The target is a DUF6471 domain-containing protein from Erythrobacteraceae.

Target sequence: MANDEKVWEALAKNTLRAAMMQRGVSYAVLAERLEEIGVRDNEVNLRNKVARGRFTAVFLMQCLKALDAEWIHIPGSLDEATGKQGAQHLAKKSRTPD

Starting antibody Fv, numbered sequentially along each chain: VH: EVKLEESGGGLVQPGGSMKLSCVASGFEVFFAIQNWVRQSPEKGLDWVAEISQDGPDIVTHYAESVKGRFTISRDDSKNSVYLQMNNLRPEDTGIYYCTPMYKFQIYWGQGTLVTVSA VL: DVVMTQTPLSLPVSLGDQASISCRSSQSLLGSSGNNRLHWFLQKPGQSPKLLIYKVSNRASGVPERFSGSGSGTDFTLKISRVEAEDLGVYFCSQHSGYELTFGGGTKLEIK

The predicted pose of the binder on its target:
Amino acid sequence: MANDEKVWEALAKNTLRAAMMQRGVSYAVLAERLEEIGVRDNEVNLRNKVARGRFTAVFLMQCLKALDAEWIHIPGSLDEATGKQGAQHLAKKSRTPD
Amino acid sequence: EVKLEESGGGLVQPGGSMKLSCVASGFEVFFAIQNWVRQSPEKGLDWVAEISQDGPDIVTHYAESVKGRFTISRDDSKNSVYLQMNNLRPEDTGIYYCTPMYKFQIYWGQGTLVTVSA
Amino acid sequence: DVVMTQTPLSLPVSLGDQASISCRSSQSLLGSSGNNRLHWFLQKPGQSPKLLIYKVSNRASGVPERFSGSGSGTDFTLKISRVEAEDLGVYFCSQHSGYELTFGGGTKLEIK
Repeated sequence: MANDEKVWEALAKNTLRAAMMQRGVSYAVLAERLEEIGVRDNEVNLRNKVARGRFTAVFLMQCLKALDAEWIHIPGSLDEATGKQGAQHLAKKSRTPD
Repeated sequence: EVKLEESGGGLVQPGGSMKLSCVASGFEVFFAIQNWVRQSPEKGLDWVAEISQDGPDIVTHYAESVKGRFTISRDDSKNSVYLQMNNLRPEDTGIYYCTPMYKFQIYWGQGTLVTVSA
Repeated sequence: DVVMTQTPLSLPVSLGDQASISCRSSQSLLGSSGNNRLHWFLQKPGQSPKLLIYKVSNRASGVPERFSGSGSGTDFTLKISRVEAEDLGVYFCSQHSGYELTFGGGTKLEIK
């Protein structure tokens, strides 16, 4: 059982990673795009910041700006928040019982 | 259109101080990595300092030859970048350019001459 | 510190000739994204440097098609297919792989 900090950290991580994946942007390319808007970072540091899910709102806005993101998807369930939406049995169990 | 105007150069004695300014228009300085680069006949083009952003933090880097003596700063409300130069040496003589990197482009102002001579 | 070496130091040409300038770095400039942060500048007499080519081969706005750049890793070339009088000046390469910028020593393009 993960504590509440870990669930919220996973939500932050997965939200930003999803925005990157939707746009086909690697950490190496994201680092380059951040430099184009005055933000220094590198592939290793970006991966670590995103993986922890404890980055600042400022960092998140900088990344979204660099991705040309006008919107982000915020997951609506624990399974989606933790990256478990690929687990079909969990999704089907939550939809099956009426 | 991007425009840059450096000012504040002049003649100064060794050990003296001077502050350079760069006023930008056509883009906002906080959306660019800001640099100072100097040019002399002896050294050619020589990078001096950088100011940029890392999350909420302002980050600076300096050439080894100027560390501890020079301070780069910016004022976003005035769309300006500065270089405070202390304990100046004759080898700091040169034309100083502000050189932002903005949208893959590197821009150069007209430069301001700094002469350090007894 | 990344050292940039340019050759030749002086390049006399006739109008209409092809010109070729070489730039070599002491370390690979190839980044993890596949880009090399190698740029070319032209400084005309009495003027400040001006961006000509960025990231090896991309012409800056307003730069004629007769200018082209190539290379990867440590070896880079700027070519001018047909030199015109307005091309006179000093050409510099630079690397921007980290926060420290380093520049080549320059190549003076002179009309014979």

All structures and binding outcomes here are computed predictions, not measurements.

The first candidate, heavy-chain S52R, is predicted to impair binding severely. Ser52 in CDR-H2 lies against the target's Arg40, and with arginine in its place the complex cannot be modelled reliably. A long cation beside another probably brings both crowding and repulsion.

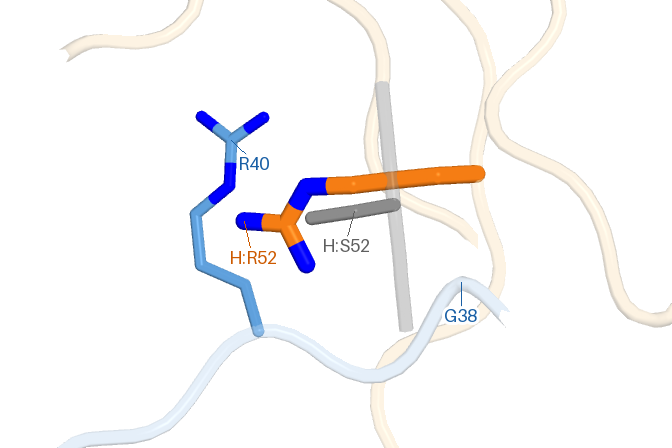
Heavy-chain S52R with target Gly38 and Arg40, the old side chain in gray, the new in orange and the target in blue. Throughout, dashed lines are the polar contacts of just the one model drawn; the text goes by what most predictions agree on, which may be fewer bonds.

Light-chain G98D leaves predicted affinity essentially unchanged. The backbone of Gly98 in CDR-L3 hydrogen-bonds to target Arg40, whereas aspartate only grazes that residue and forms no salt bridge despite its complementary charge. The starting design remains the current lead.

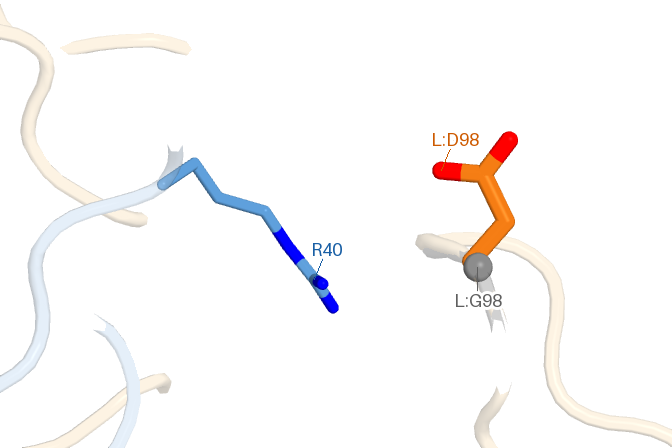
Light-chain G98D beside target Arg40.

With heavy-chain G55N, predicted affinity decreases sharply. Gly55 in CDR-H2 makes a backbone hydrogen bond to target Gln62, and the asparagine version finds no convincing placement. The loop may need glycine's conformational freedom, or simply lack room for a side chain.

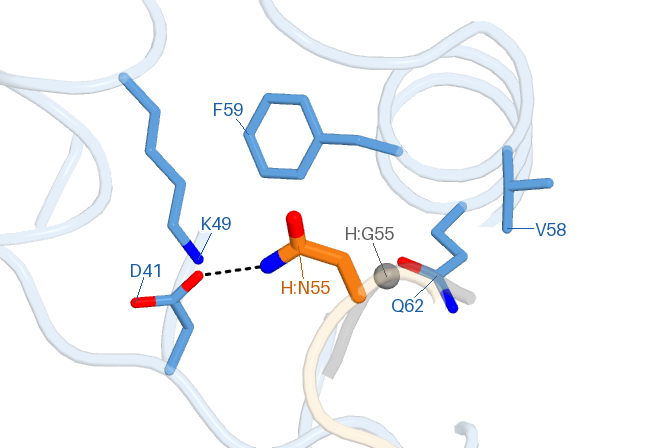
Heavy-chain G55N with target Asp41, Lys49, Val58, Phe59 and Gln62.

Heavy-chain F104G is computed to be favorable and becomes the current lead. The CDR-H3 phenylalanine rests on Glu36 in a target helix, which glycine hardly reaches. Light-chain Lys55 now forms a salt bridge with that glutamate and light-chain Asn35 packs against target Glu32, although heavy-chain Phe31 and Gln53 lose their packing on target Ile37 and Val39. Removing the ring plausibly lets the carboxylate find a better partner.

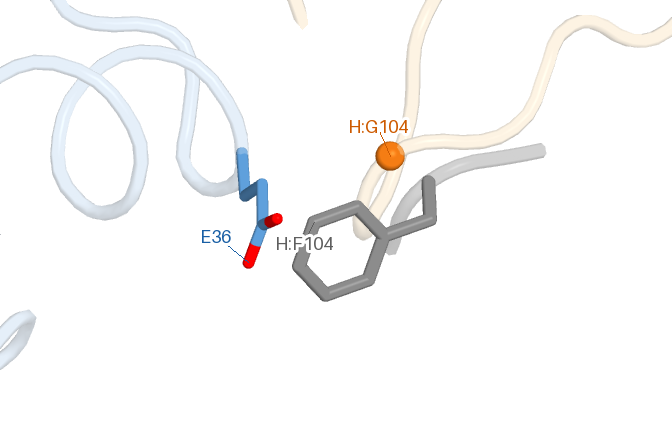
Heavy-chain F104G beside target Glu36.

The modelled interaction gets weaker with heavy-chain Y102D. Both residues sit at the fringe of target Glu36. Heavy-chain Phe31 and Gln53 gain contacts with the target's Gly38 and Val39, while light-chain Asn35 loses its packing on target Glu32. These shifts do not clearly explain the result, but an added carboxylate near an acidic helix may be unwelcome.

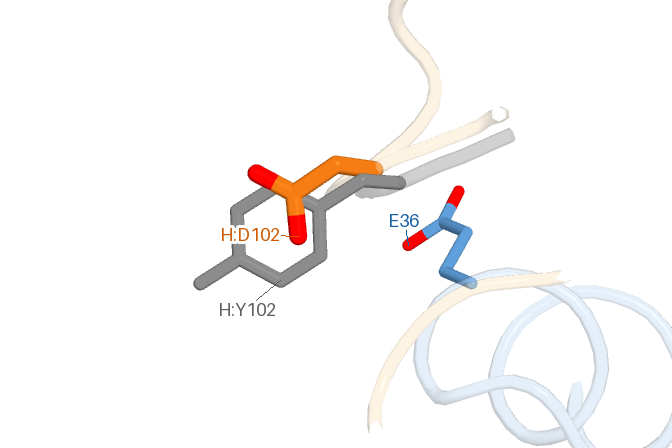
Heavy-chain Y102D beside target Glu36.

Heavy-chain D54N is predicted to improve binding. Asp54 in CDR-H2 makes a salt bridge with target Lys49 but sits close to the like charge of target Asp41. Asparagine hydrogen-bonds to both, and to the backbone of target Arg40, against which heavy-chain Glu50 now also packs. A neutral amide, able to donate and accept hydrogen bonds, seems better suited to this mixed-charge patch. The substitution joins F104G in the current lead.

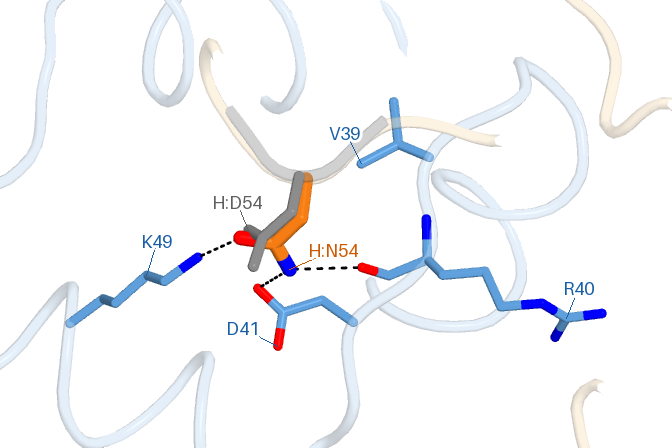
Heavy-chain D54N with target Val39, Arg40, Asp41 and Lys49.

Combining heavy-chain F31Y with light-chain S33D/N35P/Y99V makes no real difference to predicted affinity, and the set is not kept. Heavy-chain position 31 trades packing on target Lys65 for a backbone hydrogen bond to target Gly38. Light-chain positions 33 and 35 both give up hydrogen bonds to target Glu32, which gains a salt bridge with light-chain Lys55. Light-chain Val99 leans on target Arg40 as tyrosine did. Gains and losses may cancel.

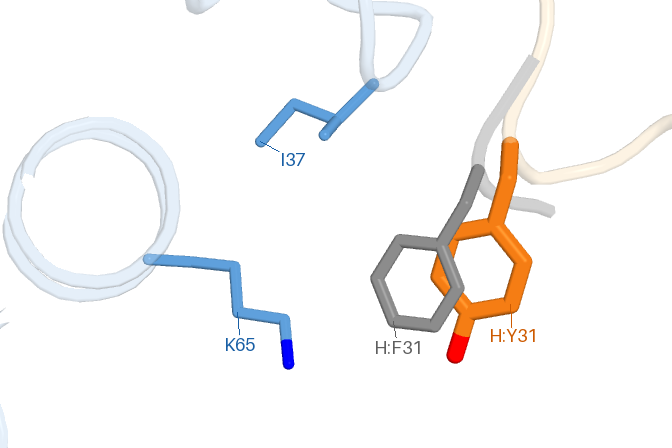
Heavy-chain F31Y with target Ile37 and Lys65.

Heavy-chain F31I/G55E with light-chain S33N/R37K is computed to be strongly unfavorable. The light-chain replacements preserve the hydrogen bond to target Glu32 and the salt bridge to target Glu35, and heavy-chain Ile31 contacts target Ile37 and Gly38. In CDR-H2, the backbone hydrogen bond at position 55 moves from target Gln62 to Lys49, and Glu55 lies against target Val58 while its neighbor Pro56 loses target Thr56 and Val58. Given G55N, replacing the glycine is the likeliest cause, though it is not isolated here.

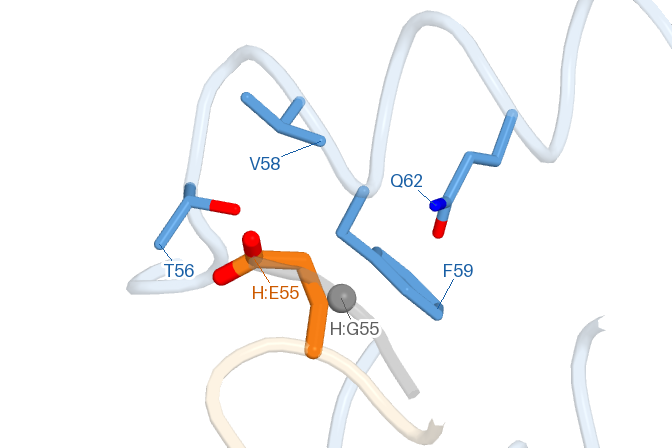
Heavy-chain G55E with target Thr56, Val58, Phe59 and Gln62.

Predicted affinity falls steeply for heavy-chain F31L/S52D/Q53H plus light-chain G98Y. No dependable complex emerges, so there are no new contacts to read. In the current lead, heavy-chain Ser52 and Gln53 lie along the target's Gly38–Arg40 loop, the latter bonding backbone to backbone. Disturbing that fit could be costly, but no single substitution can be blamed.

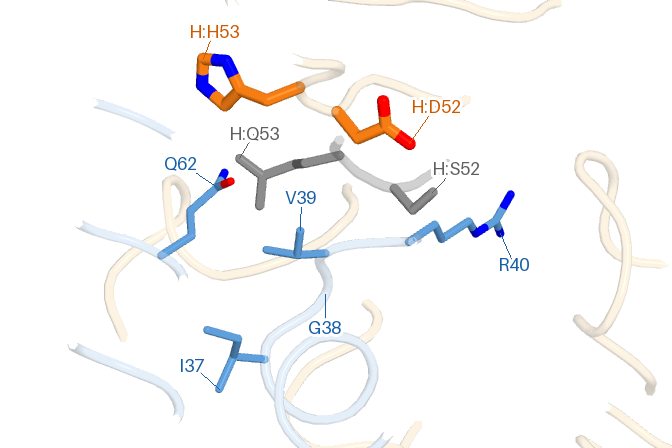
Heavy-chain S52D/Q53H with target Ile37, Gly38, Val39, Arg40 and Gln62.

Heavy-chain Q34M/S52A with light-chain L30A/Y99V strengthens the modelled interaction, and the whole set enters the current lead. Heavy-chain position 34 and light-chain position 30 make no persistent target contact before or after. Heavy-chain Ala52 touches target Arg40 more lightly than serine did, and light-chain Val99 maintains its packing there. Heavy-chain Phe31 exchanges target Lys65 for a backbone hydrogen bond to Gly38, while heavy-chain Met101 and light-chain Arg37 settle against target Glu35 and Glu32, respectively. This suggests a subtle reseating, for which no one substitution can be credited.

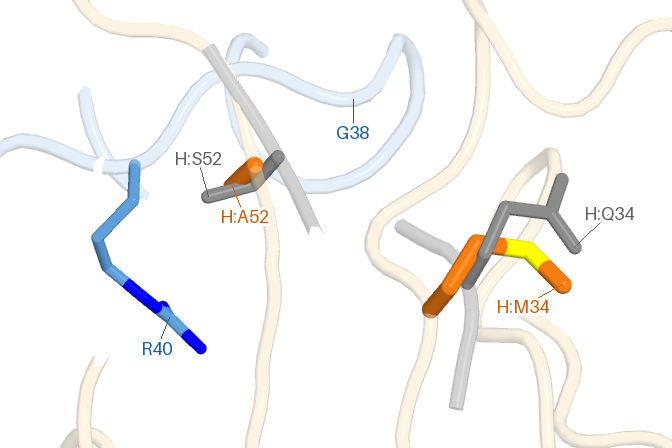
Heavy-chain Q34M/S52A with target Gly38 and Arg40.

Heavy-chain F30V is computed to be neutral and is not retained. Either side chain at this CDR-H1 position only brushes target Ile37 and Gly38, so the ring apparently contributes little.

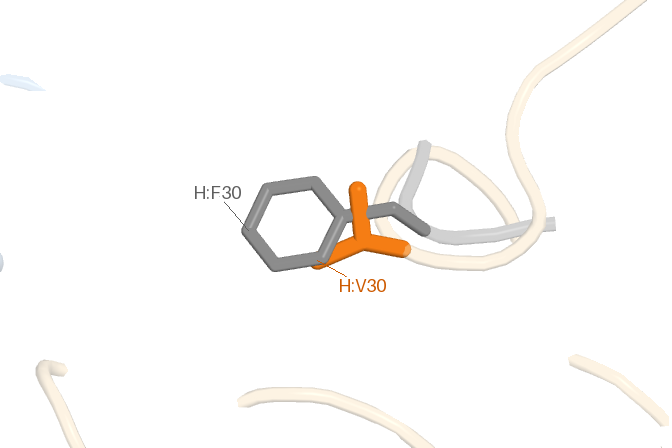
Heavy-chain F30V, with no target residue close enough to draw.

Predicted binding also holds level with heavy-chain M101K. Methionine's packing on target Glu35 becomes a salt bridge, but the lysine sits near the positive charge of target Arg40, and light-chain His96 loses its hydrogen bond to Glu35. Those costs probably offset the new ion pair, and methionine stays.

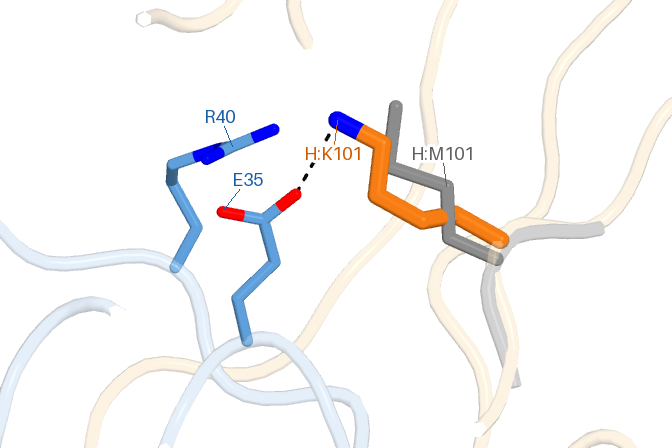
Heavy-chain M101K with target Glu35 and Arg40.

Heavy-chain A32S/I33F/N54D together with light-chain N35S is predicted to impair binding greatly. The candidate yields no trustworthy arrangement on the target. It enlarges heavy-chain Ile33, which nestles against target Glu35, Gly38 and Arg40, undoes the favorable D54N, and shortens a light-chain partner of target Glu32. Several of these could contribute.

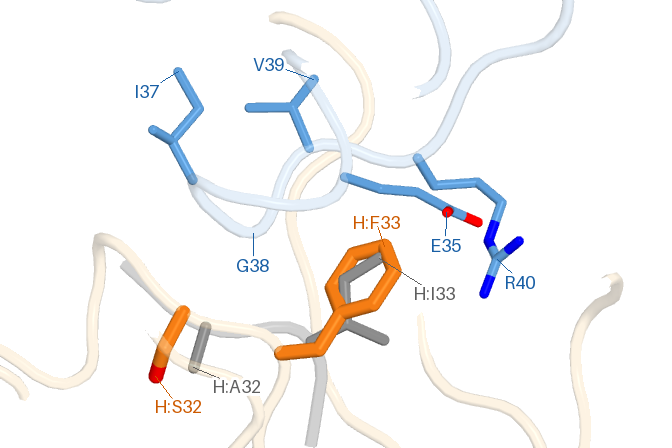
Heavy-chain A32S/I33F with target Glu35, Ile37, Gly38, Val39 and Arg40.

For heavy-chain E50W/A52S/G55H/Y102K, the modelled interaction gets much weaker. Here too the binding mode is unresolved. Tryptophan cannot reproduce the salt bridge from heavy-chain Glu50 to target Arg40, and histidine replaces the sensitive heavy-chain Gly55. Either is a plausible cause, but their effects cannot be separated.

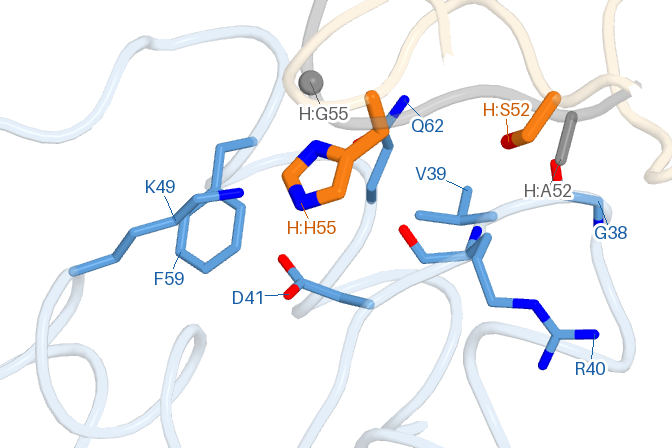
Heavy-chain A52S/G55H, laid onto the earlier design's pose, with target Gly38 to Asp41, Lys49, Phe59 and Gln62.

Light-chain L101M has no appreciable effect on predicted affinity and is not adopted. Neither side chain in CDR-L3 steadily engages the target. Light-chain His96 loses its hydrogen bond to target Glu35, apparently at little cost.

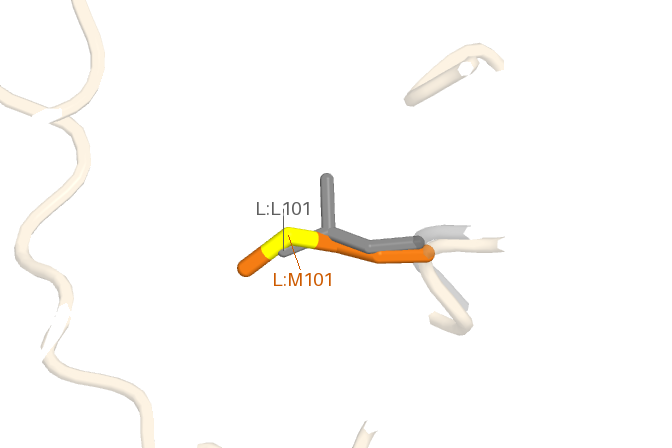
Light-chain L101M, with no target residue close enough to draw.

Predicted affinity decreases with heavy-chain I33T. Threonine hydrogen-bonds to the backbone of target Glu35 but gives up isoleucine's packing across Glu35, Gly38 and Arg40. Heavy-chain Phe31 reverts from target Gly38 to Lys65, heavy-chain Gln53 leaves target Val39, and the light-chain His96 bond disappears. Nonpolar bulk seems worth more here than a polar contact.

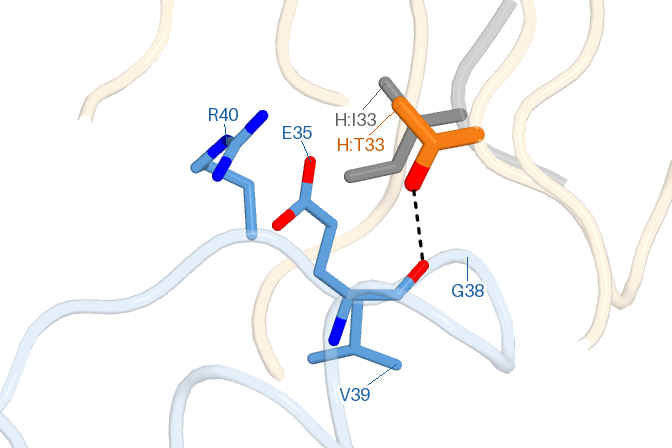
Heavy-chain I33T with target Glu35, Gly38, Val39 and Arg40.

Heavy-chain Y102F with light-chain S33Y/N35Q/V99I is computed to be unfavorable. Heavy-chain Phe102 and light-chain Ile99 contact the target much as their predecessors did. In CDR-L1, however, Tyr33 and Gln35 disengage, forfeiting the hydrogen bonds to target Glu32 and the packing on target Ala28, and Ser32 loses its bond to target Glu43. The larger side chains may keep this loop from seating, though the substitutions are not tested separately.

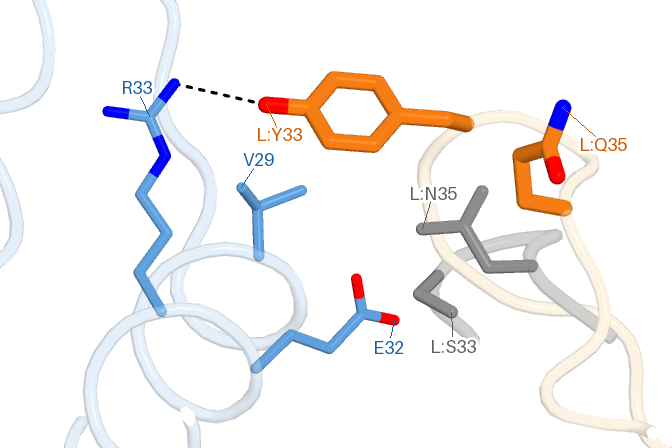
Light-chain S33Y/N35Q with target Val29, Glu32 and Arg33, the old binder laid onto the new pose.

The best design carries heavy-chain Q34M/S52A/D54N/F104G and light-chain L30A/Y99V. Its predicted binding is far better than that of the start, and its interface is modelled with confidence.

Final sequence: VH: EVKLEESGGGLVQPGGSMKLSCVASGFEVFFAIMNWVRQSPEKGLDWVAEIAQNGPDIVTHYAESVKGRFTISRDDSKNSVYLQMNNLRPEDTGIYYCTPMYKGQIYWGQGTLVTVSA VL: DVVMTQTPLSLPVSLGDQASISCRSSQSLAGSSGNNRLHWFLQKPGQSPKLLIYKVSNRASGVPERFSGSGSGTDFTLKISRVEAEDLGVYFCSQHSGVELTFGGGTKLEIK

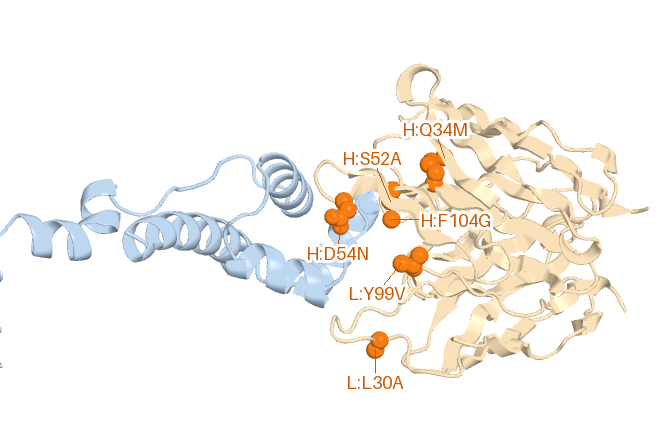
The final complex, with the target in pale blue, the binder in pale orange and the side chains that differ from the start as orange spheres.

The predictions favor a binder that fits closely around the target's Gly38–Asp41 loop. Heavy-chain Phe31 and Gln53 pair with its backbone, while heavy-chain Glu50 supplies a counter-charge to target Arg40 and heavy-chain Ile33 and light-chain Val99 pack against it. The heavy chain does best with isoleucine over threonine at 33, a small residue at 52, a neutral amide at 54 between target Asp41 and Lys49, and glycine at 55, beside Pro56 resting on target Thr56 and Val58.

Along the target's acidic helix, the models favor light-chain cations and compact hydrogen-bond donors: Arg37 for Glu32 and Glu35, Lys55 for Glu36, and Ser33 and Asn35 for Glu32, with glycine at heavy-chain 104 apparently leaving room. They argue against arginine at heavy-chain 52, aspartate at 54 or 102, replacing Gly55 and, less certainly, bulky residues in CDR-L1. Adding a complementary charge brings no predicted gain when it misses its partner or also lands beside a like charge.